# Design review: a nanobody against an HPt domain-containing protein

The surface that this nanobody covered was mostly helical, a strip of nonpolar side chains with charged and polar residues along its edges. It belonged to an HPt domain-containing protein from an Alphaproteobacteria bacterium. All structures and binding changes described here were predicted by computation; none was observed experimentally.

Target sequence: MNDGNGKTADGPGAQIFSPPNSVRQKVTGSGGPTPEMLAKADAAIKKMTEDYPSWAINEVDRLGELIQLEADDQKGDQERLKEAYKLSHDMRGQGGSFGYPMITGVAGSFCNFVNSLDAIDGKAVDILQAHVKAMRAVLQNRIAGDGGPIGAKILDGLNKAVAKYAASKG

Starting nanobody sequence: QVQLQESGGGLVQAGGSLRLSCVASGRVPPSMAYVWFRQAPGKERKFVAAIRYKLTDYAESVKGRFTISRDNAKNTVHLQMNSLKPEDTAVYYCHSIDREEKAHYWGKGTQVTVSS

The two are predicted to dock like this:
Amino acid sequence: MNDGNGKTADGPGAQIFSPPNSVRQKVTGSGGPTPEMLAKADAAIKKMTEDYPSWAINEVDRLGELIQLEADDQKGDQERLKEAYKLSHDMRGQGGSFGYPMITGVAGSFCNFVNSLDAIDGKAVDILQAHVKAMRAVLQNRIAGDGGPIGAKILDGLNKAVAKYAASKG
Amino acid sequence: QVQLQESGGGLVQAGGSLRLSCVASGRVPPSMAYVWFRQAPGKERKFVAAIRYKLTDYAESVKGRFTISRDNAKNTVHLQMNSLKPEDTAVYYCHSIDREEKAHYWGKGTQVTVSS
Repeated sequence: MNDGNGKTADGPGAQIFSPPNSVRQKVTGSGGPTPEMLAKADAAIKKMTEDYPSWAINEVDRLGELIQLEADDQKGDQERLKEAYKLSHDMRGQGGSFGYPMITGVAGSFCNFVNSLDAIDGKAVDILQAHVKAMRAVLQNRIAGDGGPIGAKILDGLNKAVAKYAASKG
Repeated sequence: QVQLQESGGGLVQAGGSLRLSCVASGRVPPSMAYVWFRQAPGKERKFVAAIRYKLTDYAESVKGRFTISRDNAKNTVHLQMNSLKPEDTAVYYCHSIDREEKAHYWGKGTQVTVSS
């Protein structure tokens, strides 16, 4: 971008500080971060990471509400699924950055499944509910990381359910 | 590669409100976290509020009075400051953190003055 005049380039060549240069050449005093400010900023972000599961459970509960579909309200069901897709897509993008790649994986599967549906039936609802239940379990039990063998079994089970559903439509 | 520009500071009477903005330009990833700091005359910079995605945190002295929010479409973070007190007088700085690139960015600051 512009203004590549940084204070000090520490670290690997692929990582770049690109600070605004608004005060460096004007002798305006304390315009940039000190090591102490960097540490305070990092600590605040770490604290937010620790709070992620409690916050994210609320998002999963909303997702569960959105997939409460009604057989006699096709237009309402479609609007709720559209919102469910958007919410799960956001969760897919967030999970890994907070240390919960299982959320990225399950929300990604949810996203892809919703996007693959032409019409919605009871089996599709059951599969969506299984995804929500899996995400809730991951967050309630604070299963960080890839969840090991248990995480792999959860994802495999969801993948198999989705594949079985797809085969039943063919 | 990210530049930050603060705005919205000014003079306000105690009990009043101000809304600060921090506009980020350049390559701004969705994972970018933002932190507001403030520095009163003769004092060290202190944490005010932080936001990453939808998660927020606040310094105890501003909880219930200040609200941090973001508008991803405009790459803008706001600090809504209500019930302002003279002790809120400071230069407010926007700081951003891209943890994946391990990069920090900051702005010039914007002055907030609260008169009694």

Numbering runs sequentially along each chain and follows no antibody scheme. At the start, the binder's CDR2 loop lay against target Met48, Tyr52, Trp55 and Phe98, while CDR1 and CDR3 met at target Ile45. Framework residues covered the target around Pro33, Met37 and Ala44. Each candidate was made from, and compared with, the best design so far, called the incumbent.

## D57S

When D57S was put into the binder, predicted affinity for the target held about level. Binder Asp57 in CDR2 had formed a salt bridge with target Lys47, whereas serine only grazed target Met48. The pose shifted, and binder Arg45 gained a hydrogen bond to the backbone of target Gly31. The bridge may have been worth little, or its loss offset. The incumbent stayed.

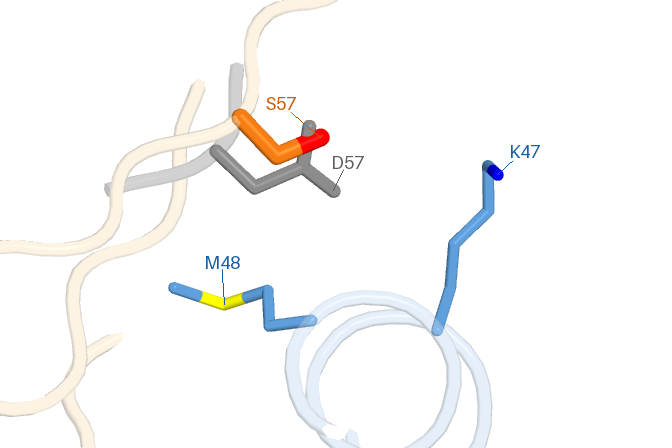
D57S beside target Lys47 and Met48, with the old side chain in gray, the new one in orange and target residues in blue. Throughout, dashed lines are the polar contacts of just the one model drawn; the description keeps to bonds found in a majority of the models.

## L55I, T56I, D57S and Y105M

Checked in silico, L55I with T56I, D57S and Y105M looked like a downgrade. Binder Ile55 reached the same hydrophobic residues as leucine had, and the other new side chains made only glancing contact. Binder Arg52 lost its hydrogen bond to the backbone of target Ser97 as the pose moved. Since D57S alone had been neutral, the cost probably involved the other mutations.

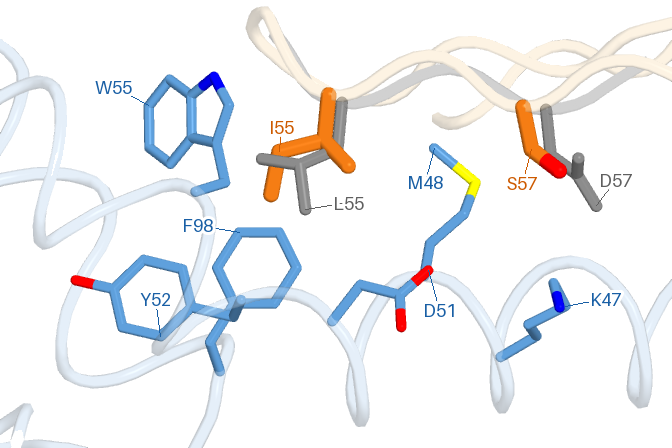
L55I and D57S near target Lys47, Met48, Tyr52, Trp55 and Phe98.

## A33Y, V35W and D57W

Carrying A33Y, V35W and D57W, the binder formed a far weaker predicted interaction than the incumbent did. Binder Ala33 and Val35 had rested against target Ile45, and binder Asp57 against target Lys47. The candidate could not be placed reliably, so its contacts were unknown. Crowding by the large aromatic rings was a plausible cause.

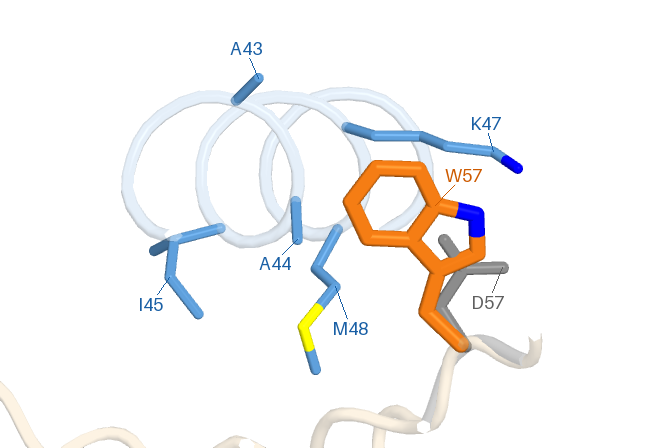
D57W, with the variant laid onto the earlier design's pose, near target Ala44, Ile45, Lys47 and Met48.

## R52P

When it came to R52P, modelled binding got worse. Binder Arg52 had lain against target Met48 and Phe98 and hydrogen-bonded to target Thr49 and Ser97. Proline touched only target Ile45 and Met48. Nearby, binder Lys54 left target Trp55, and binder Leu55 left target Tyr52 and Phe98, suggesting that proline's constrained backbone had unseated the loop.

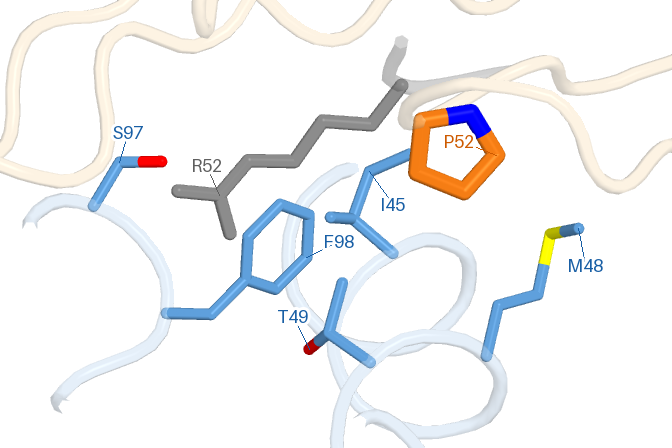
R52P among target Ile45, Met48, Thr49, Ser97 and Phe98.

## I97V

The I97V variant showed essentially unchanged predicted binding and was not kept. Binder Ile97 in CDR3 had sat against target Ala41. Valine, one carbon shorter, merely brushed target Ala41, Asp42 and Ile45, so the close contact apparently contributed little.

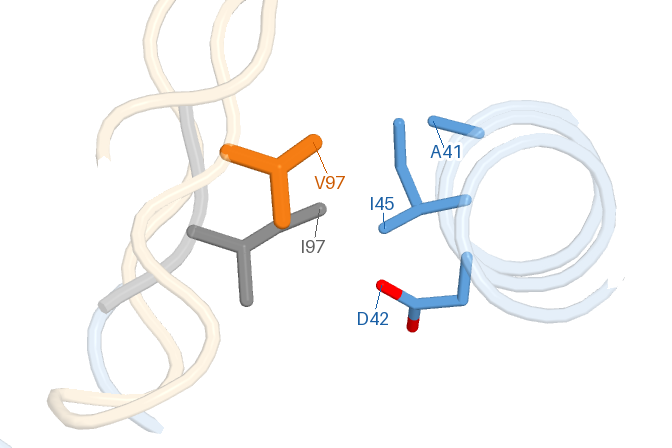
I97V beside target Ala41, Asp42 and Ile45.

## I97F

The I97F variant of the binder lost predicted affinity. The ring settled on target Ile45 instead of Ala41, and binder Arg99 lost its own contact with that isoleucine. Given that valine was tolerated, this position seemed to accept trimming more readily than added bulk.

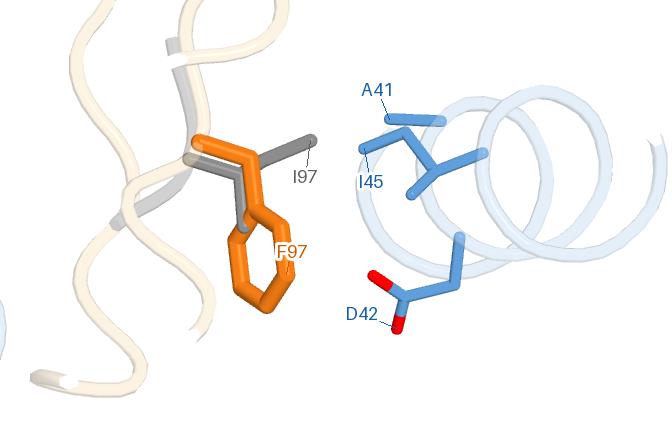
I97F beside target Ala41, Asp42 and Ile45.

## Y53W, L55Y and D57G

When Y53W, L55Y and D57G went into the binder, computed affinity fell. Binder Trp53 preserved tyrosine's contacts with target Gln94, Ser97 and Phe98 and added Gly93. However, binder Tyr55 lacked leucine's contact with target Met48, and glycine removed the salt bridge to target Lys47. Binder Arg52, Lys54 and Arg99 also lost contacts. The larger rings may have displaced CDR2, though no mutation could be blamed individually.

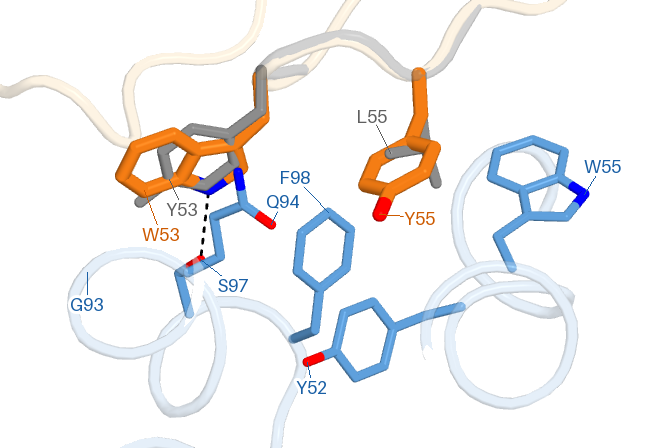
L55Y and Y53W, with the old binder laid onto the new pose, near target Tyr52, Trp55, Gln94, Ser97 and Phe98.

## P29L, R52F and L55M

In silico, P29L with R52F and L55M looked like an upgrade, and this candidate became the incumbent. Binder Phe52 gave up arginine's hydrogen bonds and lay against target Ile45, Met48 and Phe98. Binder Met55 retained leucine's partners and added target Asp51, while binder Leu29, like the proline before it, made no lasting contact. The shifted pose also separated the like charges of binder Glu44 and target Glu36. Nonpolar packing or reduced repulsion could have helped, but the credit belonged to the set.

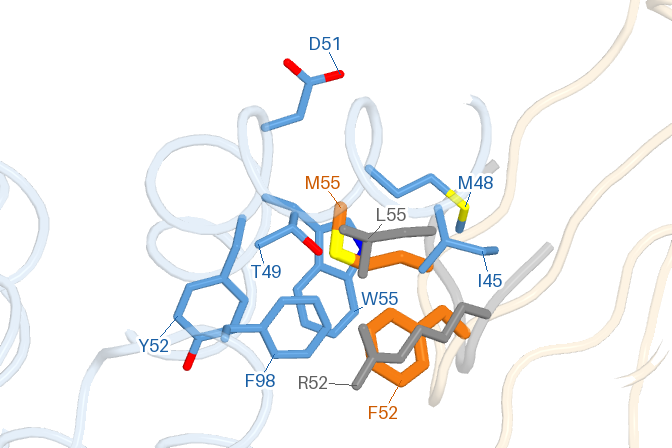
R52F and L55M against target Ile45, Met48, Asp51, Tyr52, Trp55 and Phe98.

## Y53L

With Y53L, the binder's modelled interaction was weaker than that of the new incumbent. Binder Tyr53 had covered target Gln94, Ser97 and Phe98, hydrogen-bonding to that serine and to the backbone of target Gly93. Leucine kept only the packing against target Gln94 and Phe98. New contacts elsewhere, including a salt bridge from binder Glu44 to target Lys40, did not compensate. Either the ring or its hydroxyl appeared to matter.

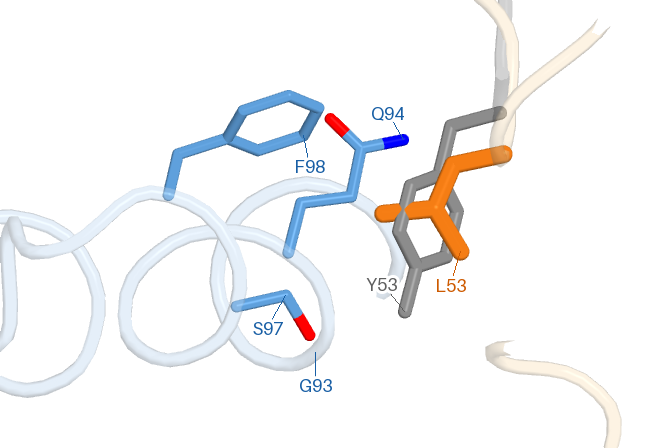
Y53L beside target Gly93, Gln94, Ser97 and Phe98.

## A103D

As for A103D, predicted binding stayed about where it was, and the incumbent remained. Binder Ala103 in CDR3 had only skimmed target Val23 and Arg24. Aspartate found no steady partner despite the nearby arginine, consistent with a position at the margin of the interface.

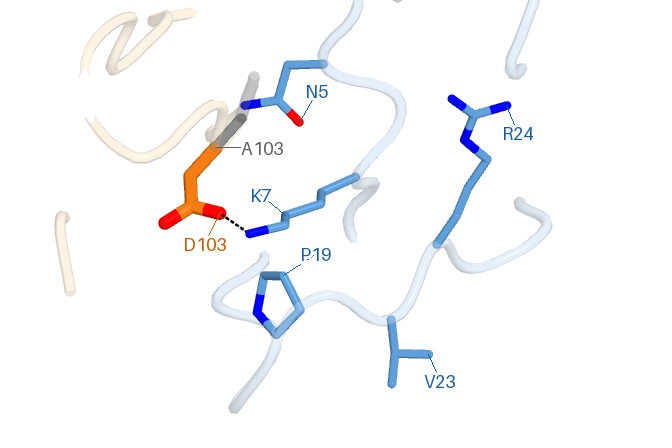
A103D with target Pro19, Val23 and Arg24.

## F52Q

The F52Q variant showed about the same computed binding and was not adopted. Binder Phe52 had contacted target Ile45, Met48 and Phe98, while glutamine retained only the last of these. An aromatic ring therefore seemed unnecessary here, which cautioned against crediting the earlier gain to its packing.

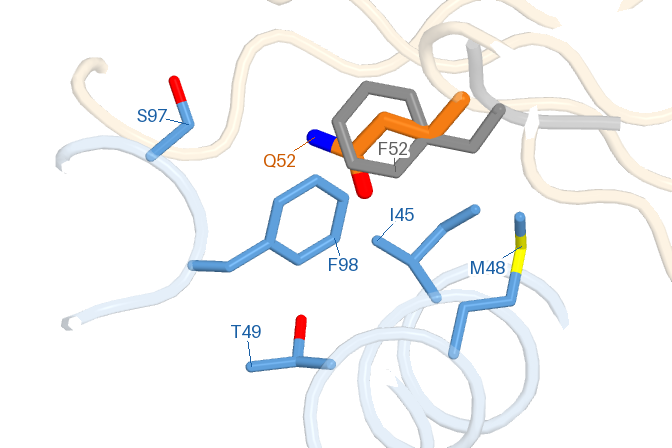
F52Q among target Ile45, Met48, Thr49, Ser97 and Phe98.

## F52Y, K102Q, A103I and H104W

The candidate with F52Y, K102Q, A103I and H104W roughly kept its predicted affinity, leaving the incumbent in place. Binder Tyr52 packed as phenylalanine had, and binder positions 102 and 103 stayed peripheral. At binder position 104, tryptophan exchanged histidine's hydrogen bonds with target Val23 and Asp42 for added packing against target Pro33 and Ala41. Other contacts came and went, and the gains and losses may have cancelled.

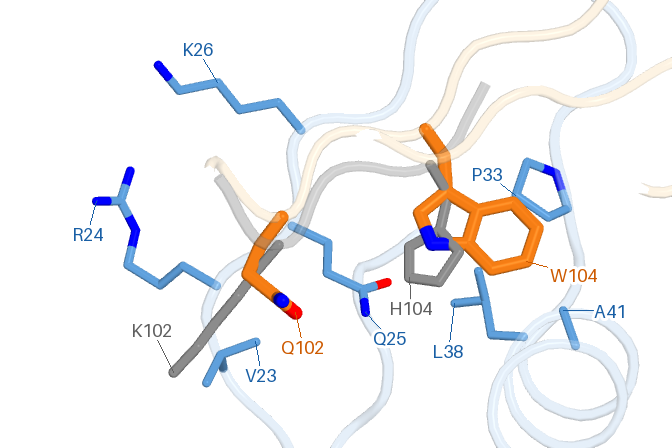
H104W and K102Q near target Val23, Arg24, Pro33, Leu38 and Ala41.

## A33V

When A33V was introduced, predicted affinity rose, and the mutation was carried forward. Binder residue 33 in CDR1 rested on target Ile45 both before and after. Valine's extra methyl groups may have fitted that nonpolar side chain more snugly. The contacts alone did not explain the gain, since binder Val35, Phe37 and Lys54 all lost interactions, including the lysine's salt bridge to target Glu59.

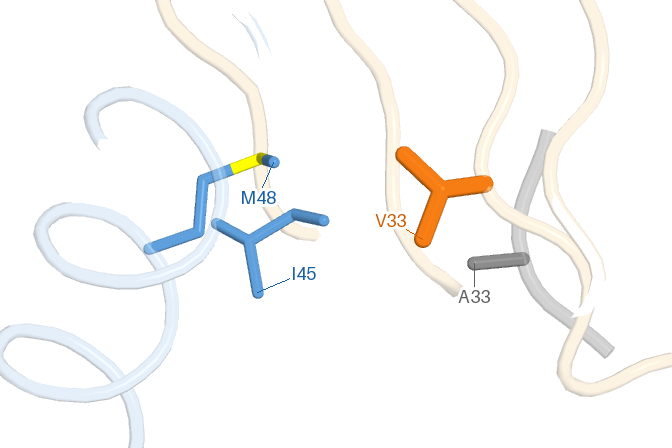
A33V beside target Ile45 and Met48.

## R27Y, Y53S and K102W

Checked computationally, R27Y with Y53S and K102W looked like a severe downgrade. Binder Ser53 offered a hydrogen bond to target Gln94 in place of tyrosine's broad contact with target Gly93, Gln94, Ser97 and Phe98. Binder position 27 still had no steady partner, and binder Trp102 lost lysine's contact with target Gln25. In light of Y53L, removing the tyrosine was the likeliest cause, although it was not isolated here.

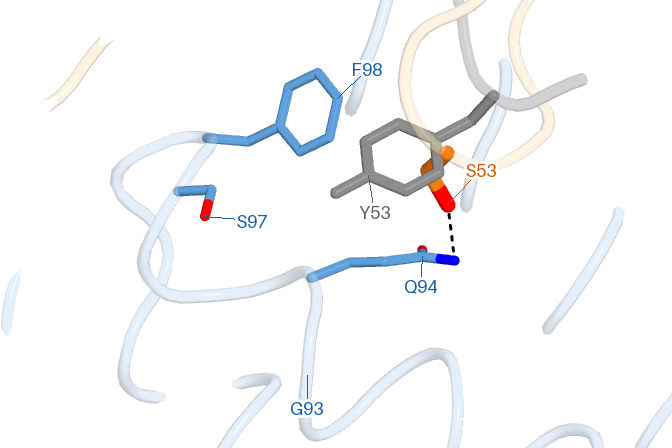
Y53S beside target Gly93, Gln94, Ser97 and Phe98.

## F52L, Y53F, M55L and A103T

Carrying F52L, Y53F, M55L and A103T, the binder formed a stronger predicted interaction than the incumbent and replaced it. Binder Phe53 still covered target Gln94, Ser97 and Phe98 without tyrosine's hydrogen bonds, suggesting that the ring was the important part. Binder Leu52 held target Met48 and Phe98 but released Ile45 and Ser97. Binder Leu55 kept all of methionine's partners, and binder Thr103 grazed target Arg24. These contacts gave no clear reason for the gain, which could not be assigned to any one mutation.

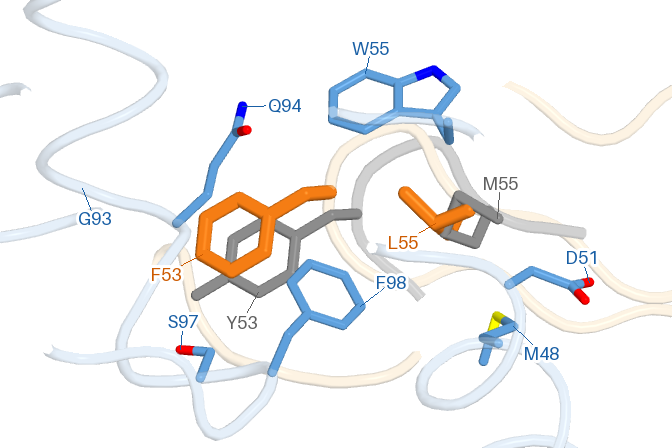
M55L and Y53F against target Met48, Asp51, Trp55, Gln94, Ser97 and Phe98.

## L55P, R99Q and K102R

With L55P, R99Q and K102R, modelled binding got much worse. Binder Pro55 lost leucine's contacts with target Asp51 and Tyr52. Binder Gln99 stayed on target Ile45 but lacked arginine's hydrogen bond to the backbone of target Ser97, and binder Arg102 hardly reached the target. Proline may again have distorted CDR2, though the missing hydrogen bond could also have contributed.

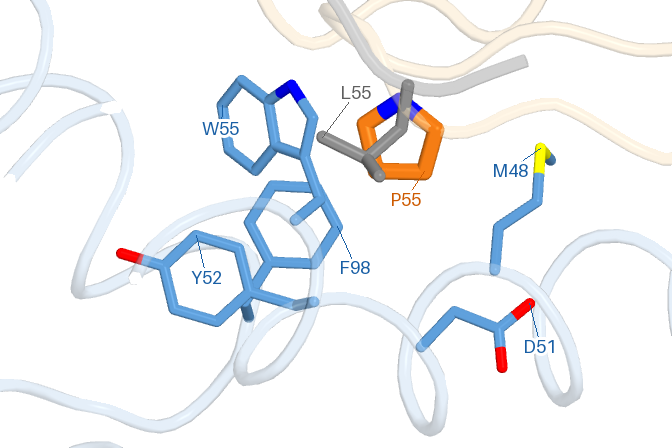
L55P among target Met48, Asp51, Tyr52, Trp55 and Phe98.

## S31E, K54R and T56I

The variant with S31E, K54R and T56I showed reduced predicted binding. Binder Arg54 stayed against target Trp55 and added a salt bridge to target Glu59, while binder positions 31 and 56 remained in faint contact. As the pose shifted, binder His95 left target Pro33. The contacts did not clearly account for the decline.

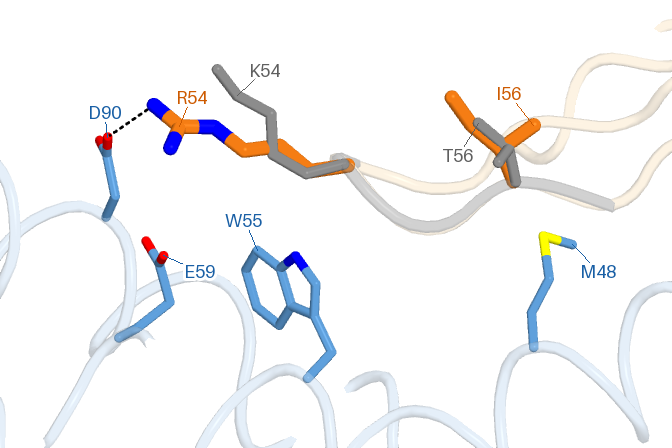
K54R and T56I near target Met48, Trp55, Glu59 and Asp90.

## L52I, L55R, D57E and T103I

The candidate with L52I, L55R, D57E and T103I lost a great deal of predicted affinity. Binder Arg55 kept target Met48 and Trp55 but lost Asp51, Tyr52 and Phe98. Binder Ile52 added target Thr49, binder Glu57 formed a salt bridge with target Lys47, and binder Ile103 remained marginal. Placing a charge in the hydrophobic cluster was a plausible cause, though the other mutations could not be excluded.

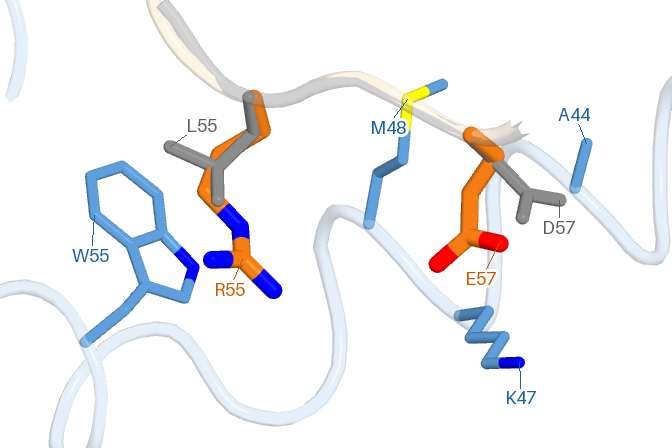
L55R and D57E, with the old binder laid onto the new pose, near target Ala44, Lys47, Met48 and Trp55.

## The resulting design

The best design overall was the candidate that introduced F52L, Y53F, M55L and A103T. It differed from the start by P29L, A33V, R52L, Y53F and A103T, with binder position 55 back at leucine. Its predicted binding was far better than that of the starting nanobody, and its interface was modelled with confidence.

Final sequence: QVQLQESGGGLVQAGGSLRLSCVASGRVLPSMVYVWFRQAPGKERKFVAAILFKLTDYAESVKGRFTISRDNAKNTVHLQMNSLKPEDTAVYYCHSIDREEKTHYWGKGTQVTVSS

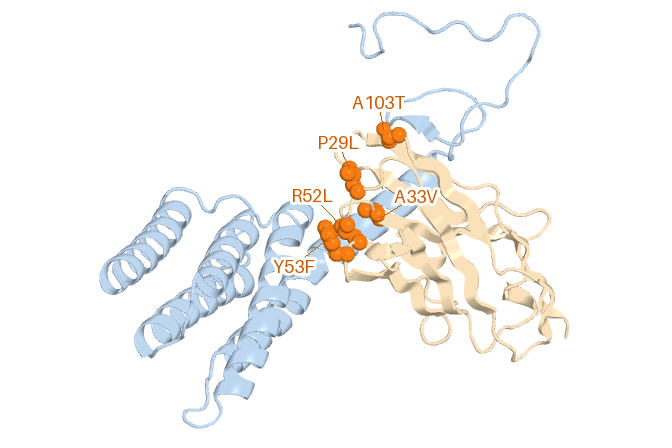
The whole final complex, with the target in pale blue, the binder in pale orange and side chains that differ from the start as orange spheres.

## What this target wants from a binder

The predictions favored a largely nonpolar CDR2 over target Met48, Tyr52, Trp55 and Phe98. Binder position 53 did best with phenylalanine or tyrosine, and position 55 with leucine or methionine. Binder position 52 was more permissive: glutamine matched phenylalanine, and leucine served in the final design. Valine was preferred to alanine at binder position 33, against target Ile45.

Binder Arg99 also rested on target Ile45 and hydrogen-bonded to the backbone of target Ser97. The binder's framework residues Phe37, Arg45, Phe47 and Trp106 covered the target around Pro33, Met37 and Ala44, but were never varied.

The single mutations that the predictions disfavored placed proline at binder position 52, leucine at 53 or phenylalanine at 97. Evidence from combinations, and so less certain, argued against serine at binder position 53, against isoleucine, tyrosine, proline or arginine at 55, against isoleucine at 56, and against large aromatics together at 33, 35 and 57. Salt bridges to target Lys47 or Glu59 were neither required nor enough to rescue a candidate, and the predictions generally favored well-fitted nonpolar side chains over added charge pairs.